Interviewer: The target is a TPR repeat-containing protein from Methanomicrobiales, and the binder is a nanobody; each chain is numbered straight through from its first residue.

Target: MGRSRKKSDDWLNEAVTLLENGDYSGALSILNKSLELNPMSADAWNNKGFVLDELGRSEEALQCYDQVLKLRPDDAGAWNSRGLALCALDRFEEALQCYDQVLELRPDDADAWNNMGAVLDELDRFEEALQCYDRVLKLDPDDMAAWHNKSVTLDKLGRSEEAARCYSRALELCAAGKLDYRQG

Starting nanobody: QVQLQESGGGLVQAGGSLRLSCAASERTDNIVVTGWFRQAPGREREFLAQIEGRGQSPYYAESVKDRTTISRDNAKNTVYLEMNNLNADDTGIYFCAALIKPRRRLSRVEGYWGQGTQVTVSS

Co-folded model of the target and the binder:
């Protein structure tokens, strides 16, 4: 038991190193070995899910995140990752449920509000999507993603003048972060 | 990573016209909006125009809308800014910018700027 966990932890650490070097296939092989020895490692399952997502194997990634959540049901990061995997599979109603869980755990998570809004937009629930983006902008008025996402949804609603102003705001925030131009 | 390259600047006579190009790298399938800005010496940058998606829904700053056209050539992956009836106040460095939505990141938007192209209007 203890020796198997230590060997599993050693392989998990090796997998992280391979991930940092971009060797996703190598990392996956090592993570599978780690999980054979310790199937109760939420970290190993989470890293496997990430690797599978990077390899474009989202259905398998989803199964890994389900294991994380079985071991740690209040892991907001795992709920978020599950939601992203479901979005890659076009399973938007299920993704929405995942972001509901993130927001229950972290009510002021701007990324989760943005993700929920984007999912609602994919489901043609545009007014609800706008409410999500406005929540983000209340938390951070300079959130470039929220301004952009709001503009996309406004366009779909036919509110083109409002959408254009939101697009312009997002572009201006991009410019402010990248360009402080003064003529010499 | 997206690269934006402006071209078409240079010396223009007052009353003349300019046509600037903003060419994007092949990794621009997910461009959401492209805009044009300019910066005159000693002044803050100024929004001029933007165009959404694949070339629909142009939008212009009020100060230039009567003499400015923004358009997109999807085959060349290029956005154009045309401006007529130029005067000395139009002198400056013109920049294009684009917002791009990565496929893997639902809420993430990335912003990119070109290096700029100088436009000088002479009397």
């Amino acid at each position: 038991m203890g020796r198997s966990r230590k060997k599993s932890d050693d392989w998990l650490n090796e997998a992280v190193t391979l991930l940092e070097n971009g060797d996703y296939s190598g990392a996956l092989s090592i993570l599978n070995k780690s999980l054979e020895l310790n199937p109760m490692s939420a970290d190993a399952w989470n890293n496997k899910g990430f690797v599978l997502d990077e390899l474009g194997r989202s259905e398998e990634a989803l199964q890994c995140y389900d294991q994380v959540l079985k071991l740690r049901p209040d892991d907001a990061g795992a709920w978020n990752s599950r939601g992203l995997a479901l979005c890659a599979l076009d399973r938007f109603e299920e993704a929405l449920q995942c972001y509901d869980q993130v927001l229950e755990l972290r009510p002021d998570d701007a990324d989760a509000w943005n993700n929920m809004g984007a999912v609602l937009d994919e489901l043609d629930r545009f007014e609800e999507a706008l409410q999500c983006y406005d929540r983000v902008l209340k938390l951070d008025p300079d959130d470039m993603a929220a301004w952009h996402n709001k503009s996309v949804t406004l366009d779909k609603l036919g509110r083109s003048e409002e959408a254009a102003r939101c697009y312009s705001r997002a572009l201006e925030l991009c410019a402010a972060g990248k360009l402080d131009y003064r003529q010499g | 990573q997206v690269q934006l390259q402006e071209s078409g600047g240079g010396l223009v006579q007052a009353g003349g016209s300019l046509r600037l190009s903003c060419a994007a790298s092949e990794r621009t399938d997910n461009i959401v909006v492209t805009g044009w800005f300019r910066q005159a010496p000693g002044r803050e940058r100024e929004f001029l125009a933007q165009i959404e998606g694949r070339g629909q829904s142009p939008y212009y700053a009020e100060s230039v809308k009567d003499r400015t056209t923004i358009s997109r050539d999807n085959a060349k992956n290029t956005v154009y800014l045309e401006m007529n009836n130029l005067n000395a106040d139009d002198t400056g460095i013109y920049f294009c910018a684009a917002l791009i939505k990565p496929r893997r990141r639902l809420s993430r938007v990335e912003g990119y700027w070109g290096q700029g192209t100088q436009v000088t209007v002479s009397s």

The structures and outcomes discussed here are all computed; any change in binding is a prediction, not a measurement.

The first variant puts aspartate in place of Gly111, in the nanobody's third binding loop, CDR3. How does it compare with the starting design?

Designer: It comes out behind in the prediction, so the starting design remains the running best. Glycine has no side chain, while aspartate brings a negative charge. Neither model settles on a trustworthy placement against the target, so the contacts can't say why the charge is unfavorable.

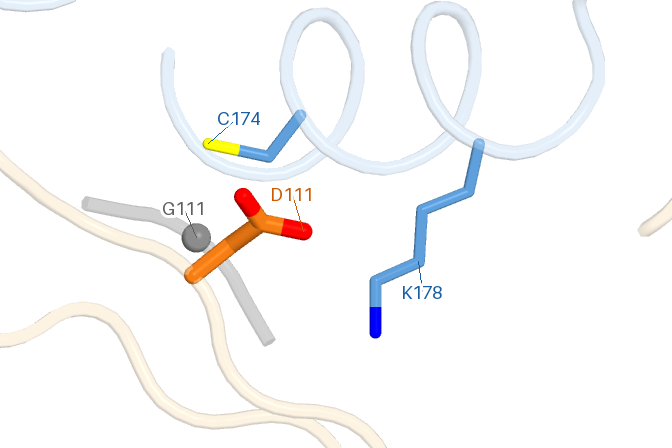
Aspartate in place of the nanobody's Gly111, with the old side chain in gray, the new one in orange, and the target's Cys174 and Lys178 in blue. These views use one predicted model apiece and draw its polar contacts as dashes; the discussion ignores those that don't recur across predictions.

Interviewer: Next, three aromatic mutations together: phenylalanine in place of Val33 in CDR1, and tyrosine in place of both Ala97 and Gly111 in CDR3. What happens?

Designer: The trio is predicted to destabilize the complex relative to the starting design, which is kept. All three side chains get bulkier, but the binder's placement is still unresolved. The result belongs to the group, and no single mutation can be blamed.

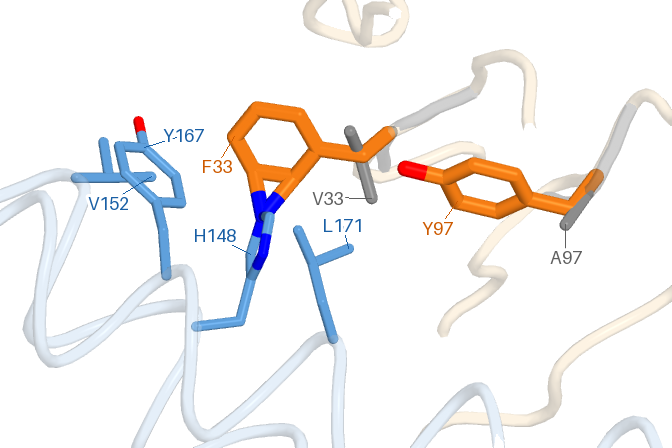
Phenylalanine in place of Val33 and tyrosine in place of Ala97, with the old binder laid onto the new pose, near the target's His148, Val152, Tyr167 and Leu171.

Interviewer: Then isoleucine in place of Glu52, in CDR2, with leucine in place of Val109, in CDR3. Does swapping a charge for a greasy side chain matter?

Designer: Hardly: this variant is computed to be level with the starting design, and neither mutation is carried forward. Glu52 loses its negative charge, while position 109 stays hydrophobic and grows slightly. Without a reliable pose, it is impossible to tell whether both are neutral or whether they offset each other.

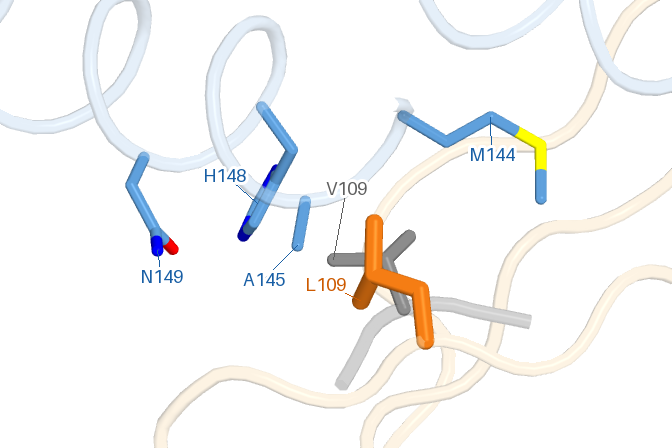
Leucine in place of the nanobody's Val109, beside the target's Met144, Ala145, His148 and Asn149.

Interviewer: Position 109 comes up again, now with isoleucine in place of Val109, alongside glycine in place of Leu99 in the same loop. And the outcome?

Designer: Unfavorable, by computation, against the starting design, which stays the running best. Glycine removes the whole leucine side chain, whereas valine to isoleucine is a small change. The loss of hydrophobic bulk at 99 is a reasonable suspect, but the pair isn't separated and the pose is uncertain.

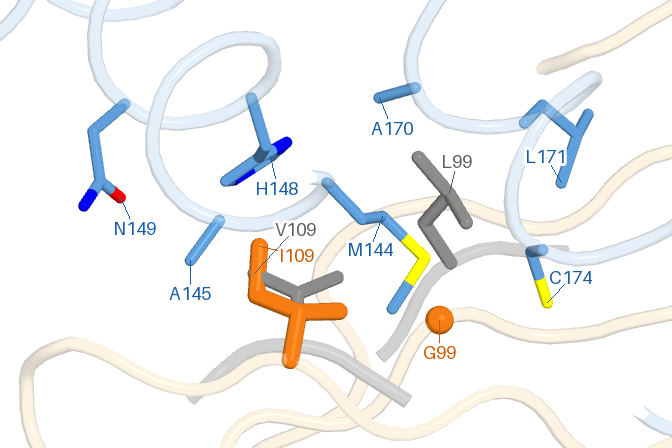
Isoleucine in place of Val109 and glycine in place of Leu99, near the target's Met144, Ala145, His148, Asn149, Ala170, Leu171 and Cys174.

Interviewer: Now a single mutation in CDR2: tryptophan in place of Gln50. That trades a polar side chain for a very large aromatic one.

Designer: In the prediction it makes no real difference, and the starting design is retained. Tryptophan offers more surface for packing but gives up glutamine's amide group. The contacts are not resolved well enough to show whether those effects balance.

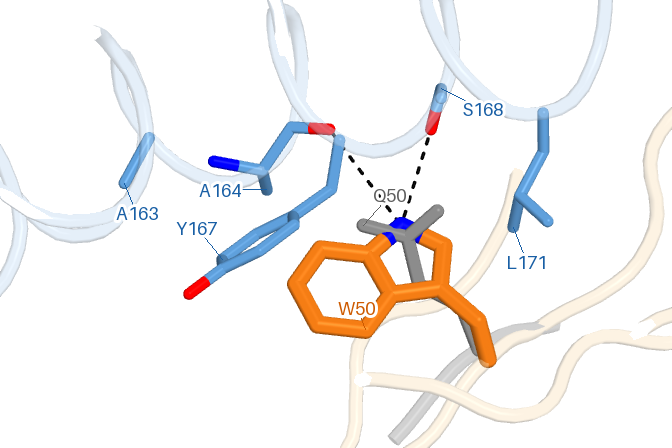
Tryptophan in place of the nanobody's Gln50, near the target's Ala163, Ala164, Tyr167, Ser168 and Leu171.

Interviewer: A subtler one, also in CDR2: phenylalanine in place of Tyr59, which removes just a hydroxyl group.

Designer: Again the variant is predicted to match the starting design, so Tyr59 stays. The aromatic ring is common to both, which may be why so little changes. That remains an inference, since neither pose is dependable.

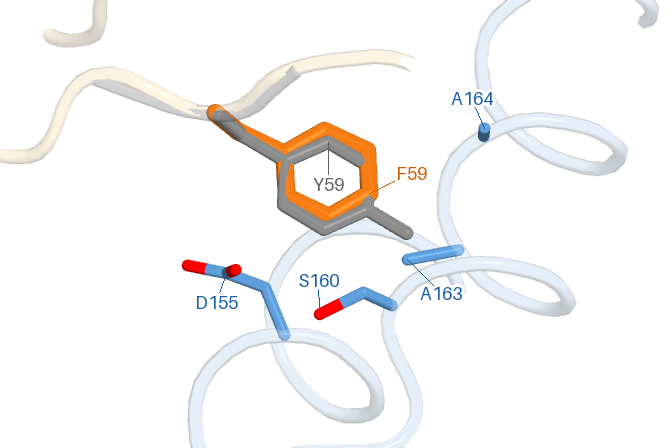
Phenylalanine in place of the nanobody's Tyr59, with the old binder laid onto the new pose, near the target's Asp155, Ser160, Ala163 and Ala164.

Interviewer: Two mutations follow: serine in place of Gly55 in CDR2, and glutamine in place of Arg108 in CDR3. Where does that leave the design?

Designer: It comes out ahead of the starting design in the prediction and becomes the running best, with both mutations carried forward. A usable pose now appears, yet it explains little: Ser55 has no lasting contact with the target, and Gln108 only grazes the target's Asp111. Neither mutation can be given the credit alone.

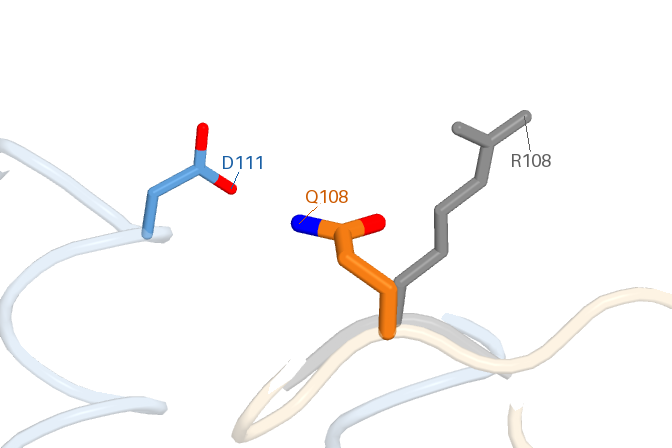
Glutamine in place of the nanobody's Arg108, beside the target's Asp111.

Interviewer: On that new background, glutamate replaces Thr34 in CDR1 and histidine replaces Gln108. Is there more to gain at 108?

Designer: Not with this pair, which is predicted to destabilize the complex against the running best. Beforehand, Thr34 lightly touches the target's Leu171 and Gln108 grazes Asp111; afterward the placement is no longer reliable. A charged glutamate near a hydrophobic leucine may be a poor match, though histidine could equally contribute.

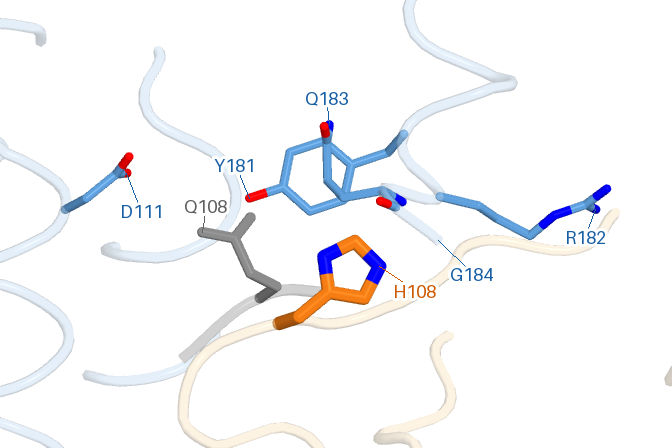
Histidine in place of the nanobody's Gln108, near the target's Asp111, Tyr181, Arg182, Gln183 and Gly184.

Interviewer: Back to position 97 in CDR3, this time alone: methionine in place of Ala97.

Designer: This variant comes out behind the running best, and alanine is kept. Ala97 has just a light contact with the target's Leu171, and the methionine model gives no firm pose. The likeliest reading is that there is little room for a longer side chain, which also fits the earlier setback when tyrosine was among three mutations.

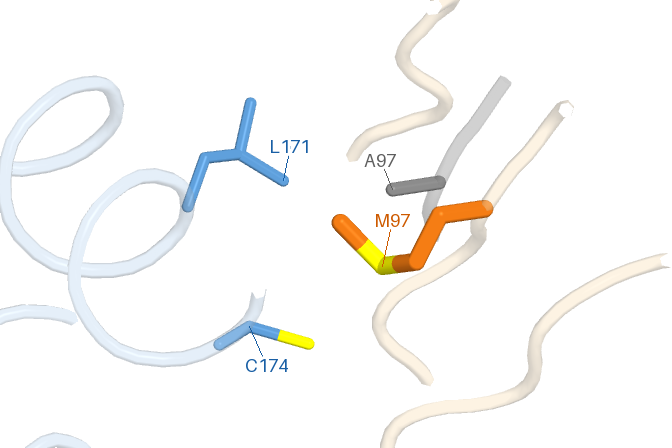
Methionine in place of the nanobody's Ala97, near the target's Leu171 and Cys174.

Interviewer: And phenylalanine in place of Leu99, keeping the position hydrophobic but making it aromatic?

Designer: That is computed to be unfavorable too, so Leu99 stays in the running best. The leucine nestles against the target's Met144, Ala170, Leu171 and Cys174, a largely hydrophobic patch. Phenylalanine suits such a patch in polarity, so its larger, flatter shape is the more likely problem, but its own contacts can't be read with confidence.

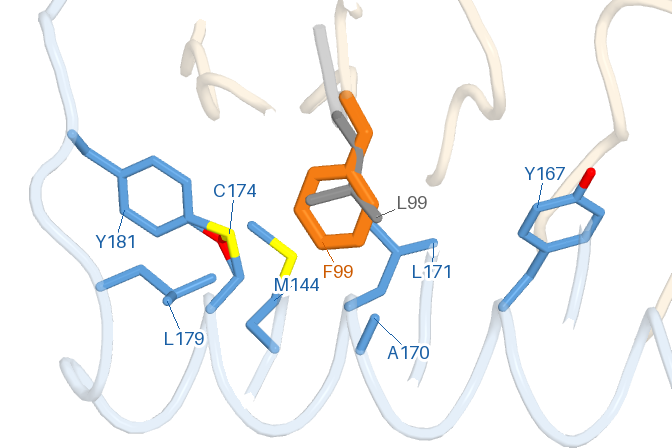
Phenylalanine in place of the nanobody's Leu99, near the target's Met144, Tyr167, Ala170, Leu171, Cys174, Leu179 and Tyr181.

Interviewer: Next is threonine in place of Val32, in CDR1: similar in size, but polar.

Designer: It is predicted to stabilize the complex by a large margin, and it becomes part of the running best. Val32 rests against the target's His148 and Tyr167. Thr32 keeps the His148 contact and adds a hydrogen bond to it, while giving up Tyr167.

Elsewhere, the nanobody's Arg45 forms a salt bridge with the target's Glu172 but leaves Leu179, Tyr59 gains contact with Ser168, and Phe95 with Ala175. As the only mutation here, threonine accounts for the predicted gain; the new polar bond is a plausible part of the reason.

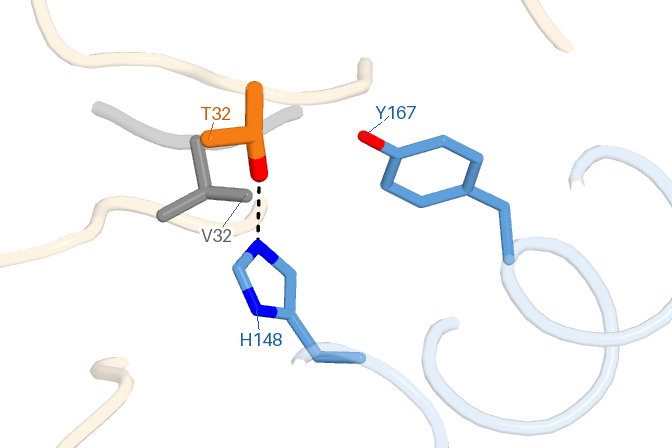
Threonine in place of the nanobody's Val32, beside the target's His148 and Tyr167.

Interviewer: Three neighbors in CDR3 now change together: asparagine in place of Arg105, proline in place of Leu106, and glycine in place of Ser107. What does the prediction say?

Designer: The variant moves clearly ahead of the running best and replaces it, with all three mutations kept. Position 105 shifts from a faint touch on the target's Glu54 to faint touches on Leu84 and Asn115. Leu106 packs against Cys87 and Ala118; Pro106 packs against Leu84 and Cys87.

Ser107 uses its side chain to contact Asn114 and Asn115, including a hydrogen bond to Asn115, and its backbone to bond with Asn149. Gly107 makes backbone hydrogen bonds to both Asn115 and Asn149. That suggests a side chain isn't essential for the polar link to Asn115, but the gain belongs to the trio, and Tyr59 loses its Ser168 contact.

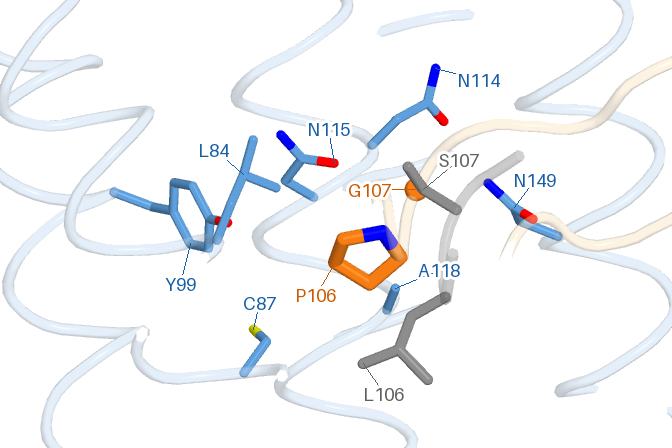
Proline in place of Leu106 and glycine in place of Ser107, near the target's Leu84, Cys87, Tyr99, Asn114, Asn115, Ala118 and Asn149.

Interviewer: Another set of three: threonine in place of Ser57 in CDR2, with alanine in place of Ile100 and lysine in place of Arg104 in CDR3.

Designer: Overall, there is no meaningful predicted change, and the running best is left as it was. Positions 57 and 100 have no stable target contact before or after. Arg104 lightly touches Asp53, Glu54 and Leu84, whereas Lys104 forms a salt bridge with Glu54.

The unchanged Lys101 also packs against His148 and hydrogen-bonds to Asn149. Both arginine and lysine are positively charged, which may be why either is tolerated near those acids; the added contacts bring no predicted advantage.

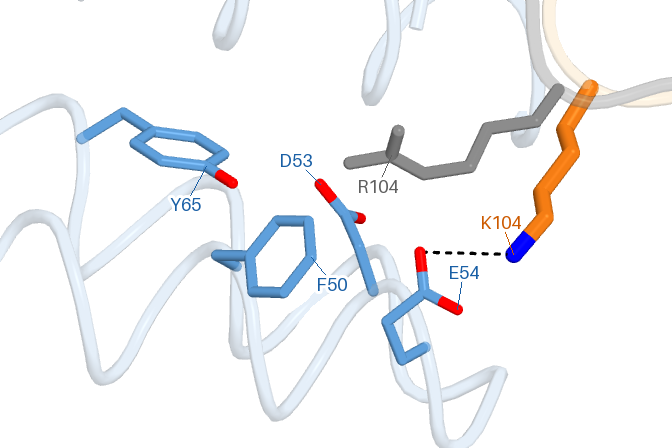
Lysine in place of the nanobody's Arg104, near the target's Phe50, Asp53, Glu54 and Tyr65.

Interviewer: Then two large aromatics: phenylalanine in place of Thr32 and tryptophan in place of Glu52. The second removes a negative charge that might sit near acidic residues.

Designer: The pair falls far behind the running best in the prediction, so Thr32 and Glu52 stay. Glu52 does lie near the target's Asp155, a like charge, while packing against Tyr167. Trp52 touches more of the surface: Asp155, Ala163, Ala164 and Tyr167.

Phe32 still packs against His148 but lacks the hydrogen bond. The model also loses the Arg45 salt bridge with Glu172, Phe95's contact with Ala175 and Leu99's with Met144. Those losses may outweigh the extra packing, though the two mutations can't be judged separately.

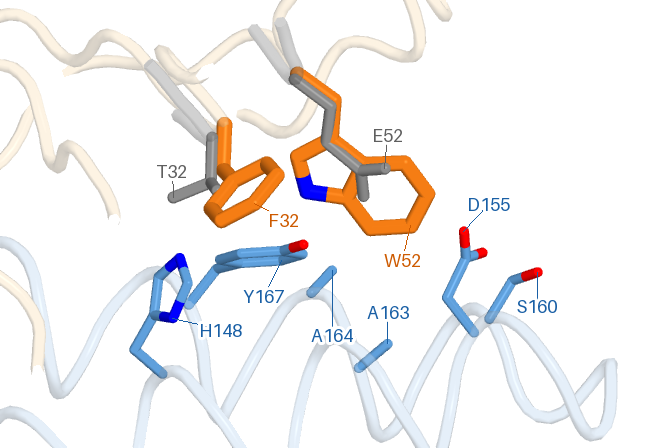
Tryptophan in place of Glu52 and phenylalanine in place of Thr32, near the target's His148, Asp155, Ser160, Ala163, Ala164 and Tyr167.

Interviewer: And asparagine in place of Gln50, phenylalanine in place of Ala98, and tyrosine in place of Lys101?

Designer: By a wide margin, this is predicted to be worse than the running best, and none of the three is adopted. Gln50's side chain hydrogen-bonds to the backbone of Ala164 and Ser168 and packs against Tyr167, Ser168 and Leu171. Asn50 retains only the bond to Ala164's backbone, perhaps because its side chain is shorter.

Position 98 has slight contact either way, losing Cys174 and keeping Leu171, while Tyr101 gains packing on His148. Around them, Trp113 gains Ala175, but Phe37 and Phe95 lose it and Arg45 no longer packs on Ala176. The share of each mutation is unknown.

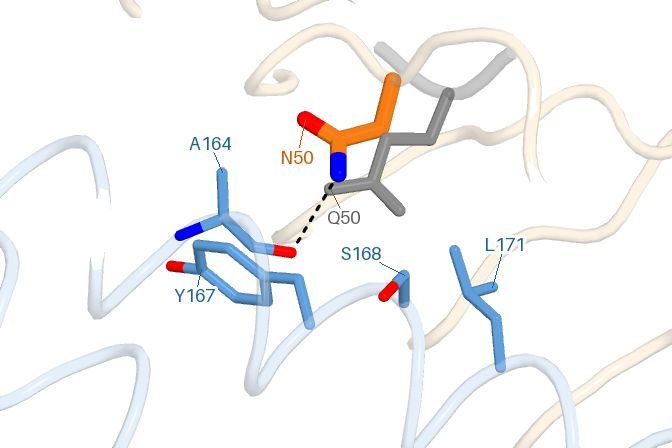
Asparagine in place of the nanobody's Gln50, near the target's Ala164, Tyr167, Ser168 and Leu171.

Interviewer: Which design finishes ahead?

Designer: The one carrying threonine at 32, serine at 55, asparagine at 105, proline at 106, glycine at 107 and glutamine at 108. It is predicted to be far better than the starting design, with a confidently modelled interface, though whether it really binds is unknown.

Final nanobody: QVQLQESGGGLVQAGGSLRLSCAASERTDNITVTGWFRQAPGREREFLAQIEGRSQSPYYAESVKDRTTISRDNAKNTVYLEMNNLNADDTGIYFCAALIKPRRNPGQVEGYWGQGTQVTVSS

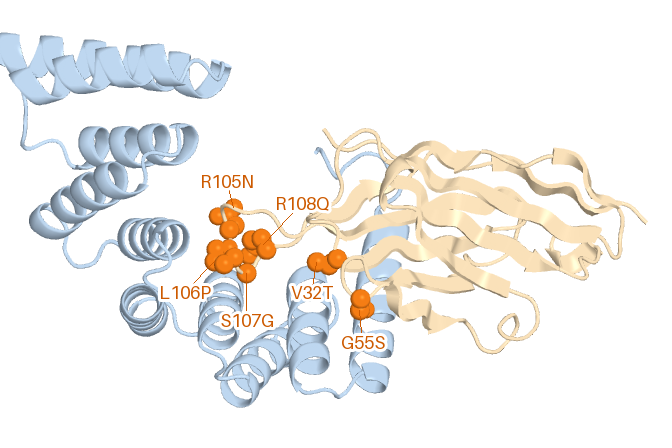
The whole final complex, with the target in pale blue, the nanobody in pale orange, and the side chains that differ from the start as orange spheres.

Interviewer: So what does this target want from a binder?

Designer: The predictions favor a mostly hydrophobic center with well-placed polar contacts around it. Leu99 anchors that center on Met144, His148, Ala170, Leu171 and Cys174 of the target. Phenylalanine there is unfavorable, and glycine comes out behind in a paired variant. Val109 packs nearby, and small hydrophobic changes there show no clear benefit.

At position 32, a small side chain that can hydrogen-bond to His148 has the strongest support. At 50, glutamine's reach toward the backbone of Ala164 and Ser168 looks useful, but the evidence is mixed: tryptophan is neutral in the early, unresolved model, and asparagine fails only in company. Arg45 suits the acidic Glu172, and a positive charge at 104 suits the area around Asp53 and Glu54.

Along 105 to 107, asparagine, proline and glycine work as a set, with backbone bonds from Gly107 to Asn115 and Asn149. What the predictions advise against is bulk at 97 and an added charge at 111. They also give reason for caution with large aromatics at 32 and 52 together: more contact surface does not by itself mean a better predicted complex.